# Minibinder variants against a Terrabacteria nucleotidyltransferase family protein

Target sequence: MVDSEAIQVTLLVTGVLDALGIPYVIGGSMASIIHGMLRTTMDVDIVADMRSEHVTPFVRGLQDAFYVDEQSVRQAIQRRQSFNLIHLDTLFKVDIFIPRERPFDQQQLRRRMAEQVGANRGEQIWVLSAEDVVLAKLEWFRMGGEVSERQWRDILGVLRTQQSALDKDYLRQWAQVLSVADLMEQALQASAGIE

Starting binder, 92 residues: MEEDDDERVDRIVEKFVELIERALKKFPGLKDKKVSDRLKKFLRKLVKRLKDGESIPFSQTVESDGRLYFIFIEIRKEGGKIKITVRVAPIE

Backbone model:
């Protein structure tokens, strides 16, 4: 089943984001965990459209449970970068990324999917669509030098699990925009055939 | 027995605070900056809870006289020994 500590820590953060009306989307690793890939000790990555007026209430809402530095939050917003949250009781790290002004970051937020977490909870979190998980991972794979067998395996895993449910026209369109069209075609071929 | 452990943790945290403040002093605008109580408390938790083979890298921003500085901190435990790495750089 899904790692309940990672889910609990995530819900503390997303609870504050929701209370402040901050749109967000959680990266593909958490989405993979929620859909049946069991992983322990994973960092959580959240893209959140946080603005300057959110900083003080965000920090106040989390500072009792997390190490968070208010100036770092303000700087990340100004520079459209990221900042850390570290859960004091478990040491799980949550990284918050401020969306860049490129279209793909806005597309991720527009296409986010609601997922119910935990067997008996009515709480939900917003995660990347399956297509956007693949696209984001291809971009990271290229930036990392195209050497990570784990990243490639994750990409193929999503493609194989989702199969015909994926919008392949969308994938190809955005792979062109992200300059990973060659990798997208390689992944589609590898997911359809013998590894 | 627990008080001996607390004394050991306190000594390690004091050493880490000294190393952080030494790194800050390399910049004239930061020479009087002190490690906050919040960071000290967090360092105590790291020293007590970090397991062998683990590392926690994190960063924060400090401001002095209208200038911003980036502080990168990494705490790691290897072979039963806990270590800190600190880097400070101005933000342009």
């Amino acid at each position: 089943m899904v790692d309940s500590e990672a889910i609990q820590v995530t819900l503390l953060v997303t609870g504050v984001l929701d209370a402040l009306g901050i749109p967000y989307v959680i990266g593909g690793s958490m989405a993979s965990i929620i859909h049946g890939m069991l992983r322990t000790t994973m960092d959580v990555d959240i893209v959140a459209d946080m603005r300057s007026e959110h900083v003080t209430p965000f920090v106040r809402g989390l500072q009792d449970a997390f190490y968070v530095d208010e100036q770092s939050v303000r700087q990340a917003i100004q520079r459209r970068q990221s900042f850390n949250l570290i859960h004091l009781d478990t040491l799980f790290k949550v990284d918050i990324f401020i969306p860049r002004e490129r279209p793909f970051d806005q597309q991720q937020l527009r296409r986010r999917m609601a997922e119910q977490v935990g067997a008996n909870r009515g709480e939900q979190i917003w995660v990347l669509s399956a297509e956007d998980v693949v696209l984001a991972k291809l971009e990271w794979f290229r930036m990392g030098g195209e050497v990570s067998e784990r990243q490639w395996r994750d990409i193929l895993g999503v493609l194989r699990t989702q199969q015909s449910a994926l919008d392949k026209d969308y994938l190809r369109q955005w792979a062109q925009v992200l300059s990973v069209a060659d990798l997208m075609e390689q992944a589609l071929q590898a997911s359809a055939g013998i590894e | 027995m627990e008080e001996d452990d607390d004394e050991r943790v306190d000594r390690i945290v004091e050493k880490f605070v000294e190393l952080i403040e030494r790194a800050l002093k390399k910049f004239p605008g930061l020479k009087d900056k002190k490690v906050s109580d919040r960071l000290k408390k967090f360092l105590r938790k790291l020293v007590k809870r970090l397991k062998d083979g683990e590392s926690i890298p994190f960063s924060q921003t400090v401001e002095s006289d209208g200038r911003l500085y980036f502080i990168f901190i990494e705490i790691r435990k290897e072979g039963g020994k806990i270590k800190i790495t600190v880097r400070v750089a101005p933000i342009e």

The binder's second helix lies against target Tyr67, Ile86, Leu88, Asp89 and Leu91. Its first strand runs past target Tyr67, Asp69, Gln71 and Ser72, and its tail reaches target Arg79. All structures and binding effects here come from computational models, not measurements.

## 1. L46W and S59N

With L46W and S59N, the binder is far less likely to bind than the start, by the model. Binder Leu46 originally rests against target Leu91, while Ser59 only grazes target Ser72 and Asn84. The variant has no reliable modelled placement. Tryptophan may be too bulky here, but the replacements are not tested separately.

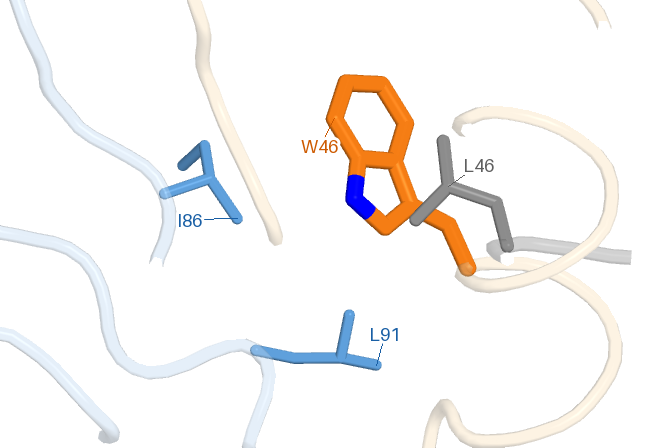
L46W near target Ile86 and Leu91, with the old side chain gray, the new one orange and target residues blue. The close-ups each come from a single predicted structure, whose polar contacts are dashed; only those that persist from model to model count as bonds in the text.

## 2. P57L and F58G

P57L with F58G scores far below the starting design. Binder Pro57 lies at the edge of contact with target Lys93, and Phe58 leans on target Tyr67. The model cannot place the variant with confidence. Glycine removes an aromatic contact, and both replacements free the backbone, which could loosen the strand.

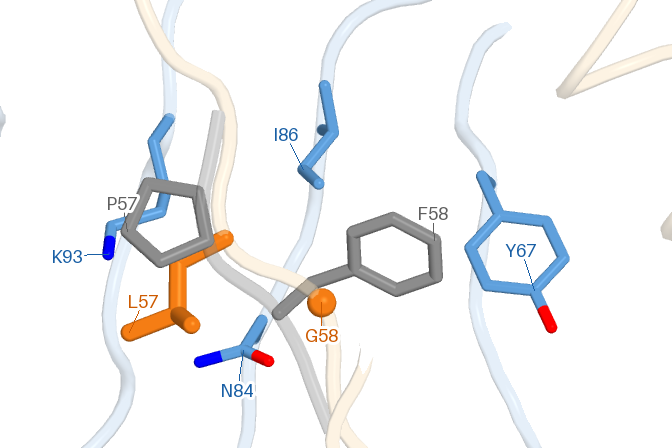
P57L and F58G overlaid on the earlier pose, with target Tyr67, Asn84, Ile86 and Lys93.

## 3. R38L, L46K and E92D

Together, R38L, L46K and E92D are expected to reduce affinity sharply. Binder Arg38 initially hydrogen-bonds to the backbone of target Gln63 and Phe66, which a leucine side chain cannot do. Lys46 would bring charge toward target Leu91, and Asp92 shortens a residue whose backbone bonds to target Arg79. No dependable pose emerges to distinguish these effects.

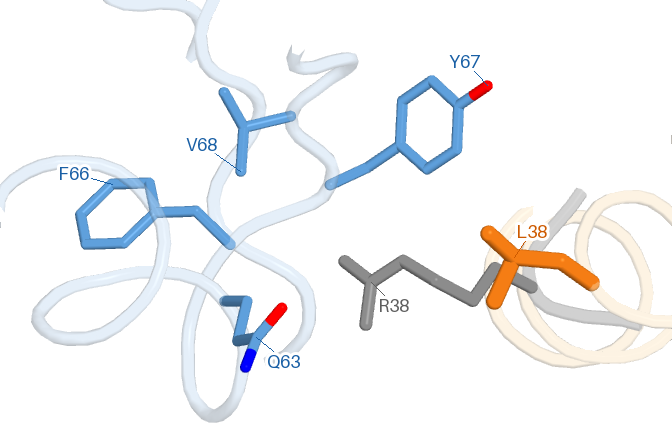
R38L overlaid on the earlier pose, with target Gln63, Phe66, Tyr67 and Val68.

## 4. R38A, I56V and E92A

The variant carrying R38A, I56V and E92A comes out behind the start in the prediction. The alanines remove binder Arg38's hydrogen-bonding group and the acid near target Arg79, while valine trims the side chain touching target Ile86. Each could contribute, but the new pose is uncertain.

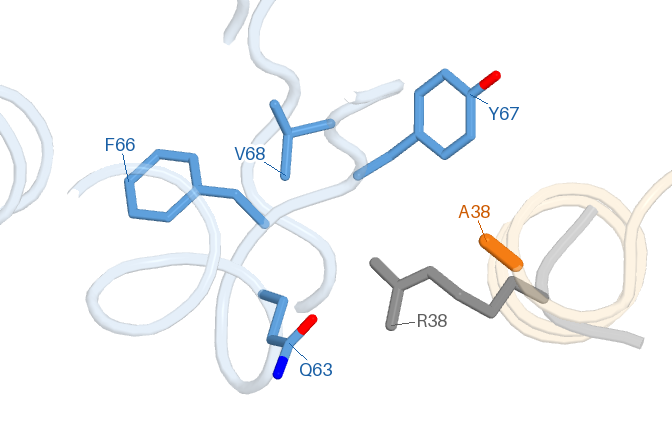
R38A with target Gln63, Phe66, Tyr67 and Val68.

## 5. F42G and T61I

F42G plus T61I scores well below the start. Binder Phe42 covers target Tyr67, Ile86 and Leu88, while Thr61 touches target Gln71 and bonds through its backbone to Asp69 and Ser72. The variant finds no convincing pose. Glycine is a plausible cause, since it uncovers a hydrophobic patch and tends to destabilize helices.

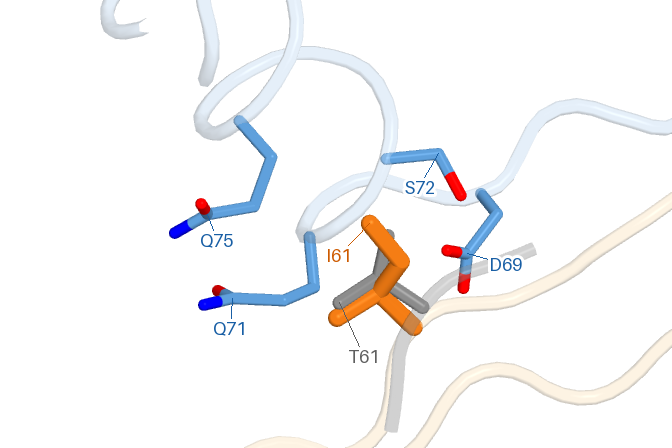
T61I with target Asp69, Gln71, Ser72 and Gln75.

## 6. F42L and F70H

F42L and F70H together are expected to enhance affinity greatly. Binder Leu42 keeps phenylalanine's contacts with target Tyr67, Ile86 and Leu88. His70 brushes target Gln81, whereas Phe70 has no consistent partner.

Elsewhere, binder Arg38 gains contact with target Tyr67, Phe58 reaches target Asn84, and Pro57 forms a backbone hydrogen bond to target Lys93, although Thr61 loses its bond to target Asp69. The smaller leucine may let the binder settle differently, but neither replacement is isolated. Both carry forward in the best design so far.

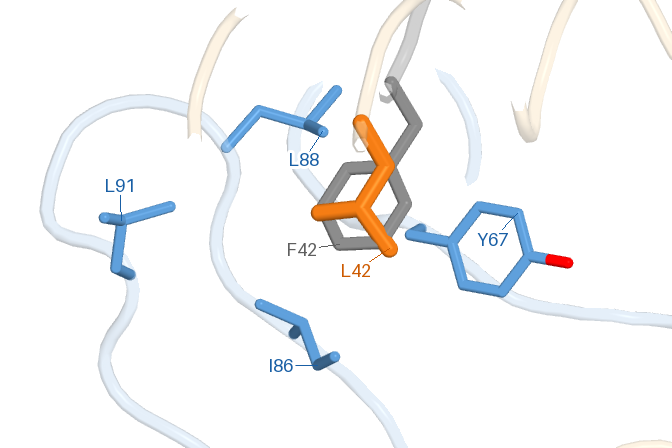
F42L with target Tyr67, Ile86, Leu88 and Leu91.

## 7. T61S and H70Y

T61S with H70Y scores level with the best design so far. Binder Ser61 retains the backbone bond to target Ser72 and contact with Gln75, but loses Gln71. Tyr70 turns a marginal contact with target Gln81 into a hydrogen bond. The effects may cancel or both be small, and neither replacement is kept.

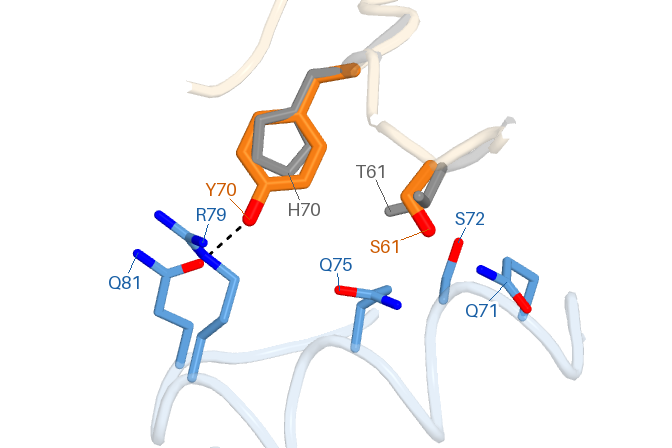
T61S and H70Y with target Gln71, Ser72, Gln75, Arg79 and Gln81.

## 8. I56V and S59Q

I56V and S59Q leave the binder less likely to bind, by the model. Binder Ile56 lightly touches target Met42, Ile86 and Leu91, and valine no longer reaches Leu91. Gln59 preserves serine's backbone bond to target Asn84. These small differences explain little, though variant 4 also includes I56V and falls behind.

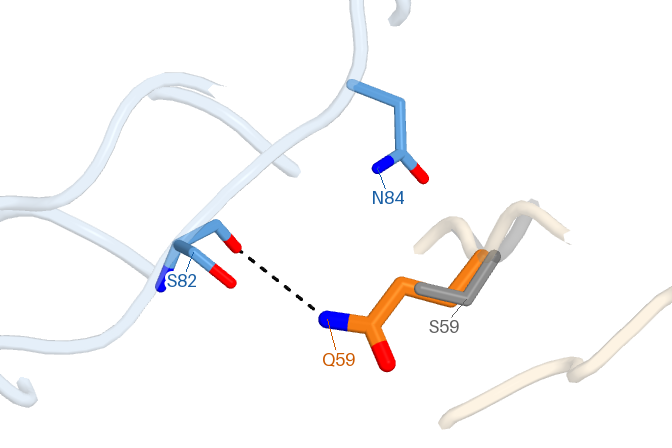
S59Q with target Ser82 and Asn84.

## 9. L42E and K45Q

L42E with K45Q comes out far behind in the prediction. Glutamate puts charge where binder Leu42 meets target Tyr67, Ile86 and Leu88. Glutamine cannot reproduce binder Lys45's salt bridge with target Asp89. No trustworthy pose results, perhaps because burying an acid is costly and a charge pair is also lost.

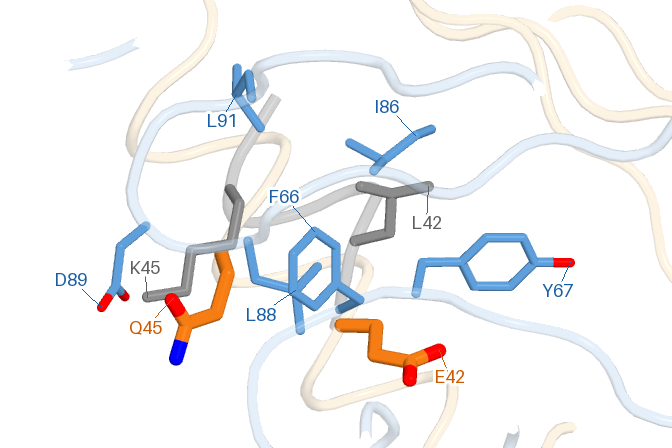
L42E and K45Q with target Tyr67, Ile86, Leu88 and Asp89.

## 10. T61Y, E63D and L68V

The combination of T61Y, E63D and L68V scores above the best design so far. Binder Tyr61 keeps the backbone bond to target Ser72 and lies against Ser72, Gln75 and Arg79, giving up threonine's contact with Gln71. Asp63 retains glutamate's hydrogen bond to target Gln71, packs against it and also bonds to Gln75. Val68 adds target Arg79 to leucine's contact with Gln75.

A broad ring with shorter neighbours may fit this polar target helix more closely. The gain belongs to the set, and all three replacements carry forward.

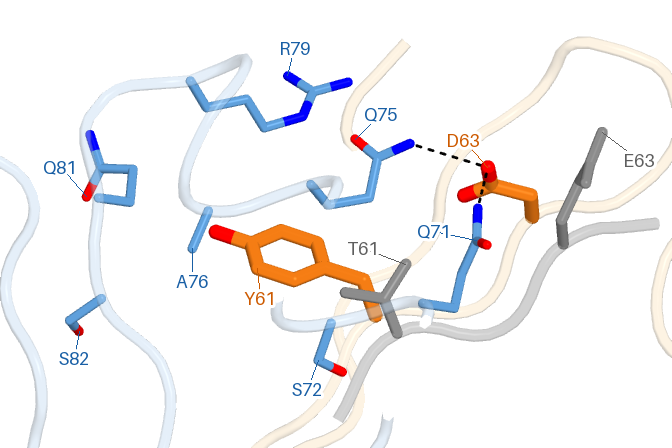
T61Y and E63D with target Gln71, Ser72, Gln75 and Arg79.

## 11. R49K and I91R

R49K and I91R are expected to leave affinity about unchanged. Like arginine, binder Lys49 touches target Asp89 and hydrogen-bonds to its backbone, suggesting that either long, basic side chain serves. Lys49 and binder Leu50 also gain contact with target Leu91. Binder Arg91, like isoleucine, merely skims target Arg79. Neither replacement is retained.

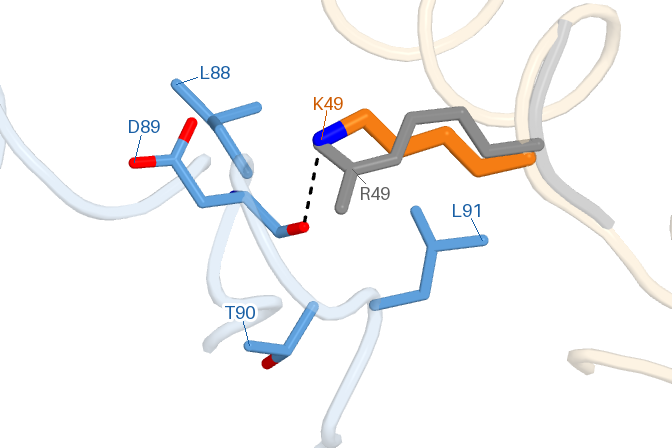
R49K with target Leu88, Asp89, Thr90 and Leu91.

## 12. L46I and Q60F

L46I with Q60F comes out even in the prediction. Binder Ile46 preserves contact with target Leu91. Phe60 still touches target Asp69 but loses glutamine's hydrogen bond to Tyr67. Possibly in compensation, binder Arg49 gains a salt bridge to target Asp89 and contact with Leu91, while Ile56 settles against target Ile86. The best design so far stands.

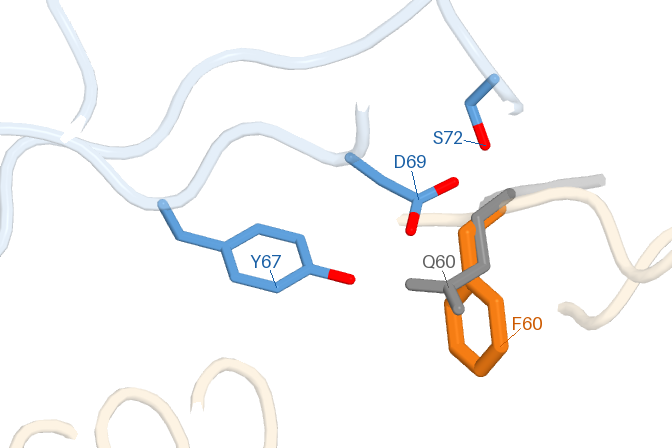
Q60F with target Tyr67, Asp69 and Ser72.

## 13. K41R, F58L and Q60F

With K41R, F58L and Q60F, the binder is much less likely to bind, by the model. Its placement is unresolved. Beforehand, binder Lys41 touches target Leu88, and Phe58 spans target Tyr67, Asn84 and Ile86. Since Q60F is tolerated in variant 12, losing the Phe58 ring is a likely cause, though Arg41 or the combination could matter.

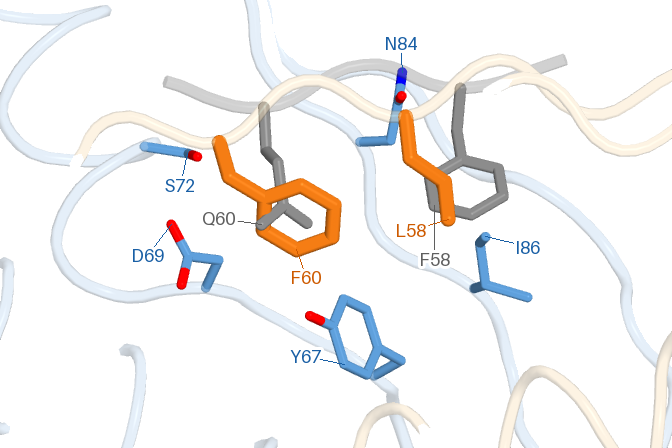
F58L and Q60F with target Tyr67, Asp69, Asn84 and Ile86.

## 14. L42E, K45D and E92D

L42E, K45D and E92D are expected to reduce affinity heavily. Binder Glu42 again brings charge to the hydrophobic patch, and Asp45 could repel lysine's former partner, target Asp89. The shorter Asp92 might weaken the tail's salt bridge to target Arg79. Without a credible pose, these remain inferences.

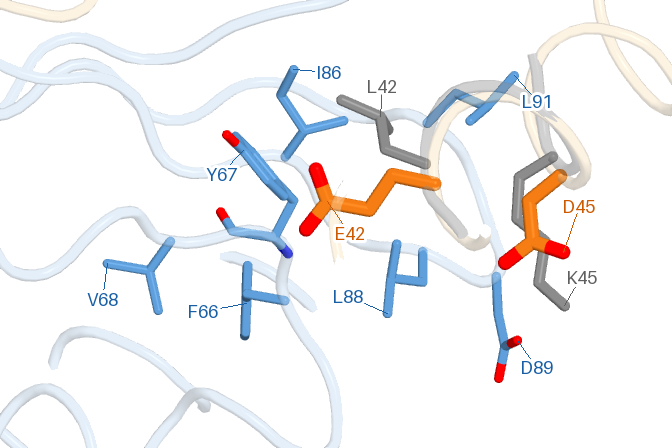
L42E and K45D overlaid on the earlier pose, with target Tyr67, Ile86, Leu88 and Asp89.

## 15. K45F, L46F and Y61F

K45F, L46F and Y61F together score far below the best design so far. Binder Phe45 still touches target Leu88 but loses the Asp89 salt bridge, and Phe46 stays against target Leu91. Phe61 retains target Ser72 and Gln75 but loses Arg79.

Although binder Ile56 gains contact with target Leu91, binder Leu42, Gln60 and Asp63 lose packing against target Leu88, Asp69 and Gln71, respectively. The added rings may shift the helix, compounding the lost charge pair.

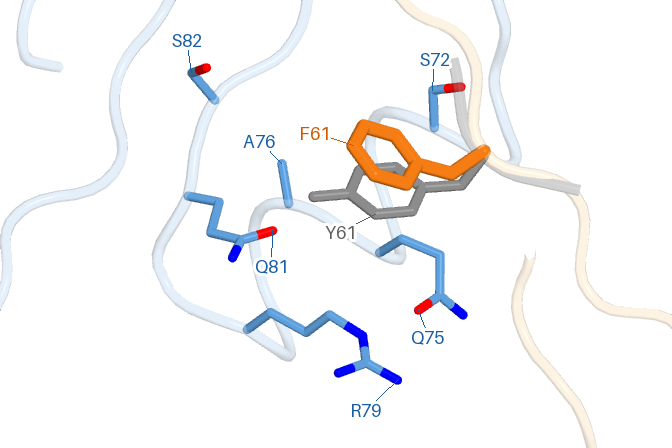
Y61F with target Ser72, Gln75, Ala76 and Arg79.

## What the predictions favor

The best design overall is variant 10, which carries F42L, T61Y, E63D, L68V and F70H. It has a confidently modelled interface and comes out far ahead of the start in the prediction.

Final sequence: MEEDDDERVDRIVEKFVELIERALKKFPGLKDKKVSDRLKKLLRKLVKRLKDGESIPFSQYVDSDGRVYHIFIEIRKEGGKIKITVRVAPIE

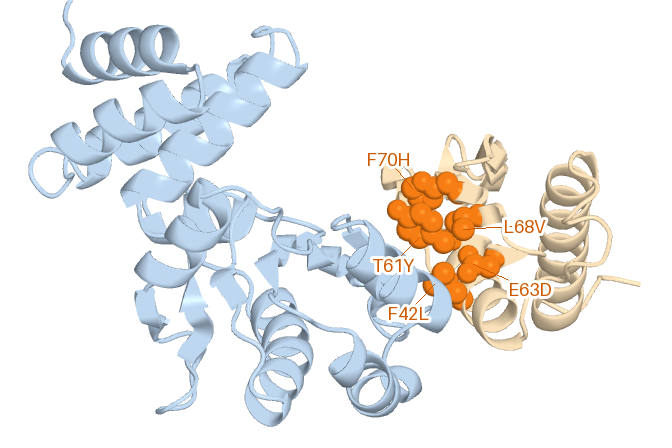
The final complex, with the target pale blue, the binder pale orange and side chains that differ from the start as orange spheres.

The predictions favor hydrophobic cover for target Tyr67, Ile86, Leu88 and Leu91, supplied by binder Leu42, Phe58 and leucine or isoleucine at 46. Beside this patch, target Asp89 suits Lys45 and either basic residue at binder position 49.

Binder positions 57, 59 and 61 make backbone hydrogen bonds to target Lys93, Asn84 and Ser72. Along the target helix, the favored set is binder Tyr61, Asp63 and Val68, with Glu92 pairing with target Arg79.

The changes to avoid, by the model, are glycine or acid at binder position 42, aromatic bulk or charge at 46, smaller side chains at 56 or 58, and loss of the positive charge at 45. Each is tested only alongside other replacements, so these individual preferences remain inferences.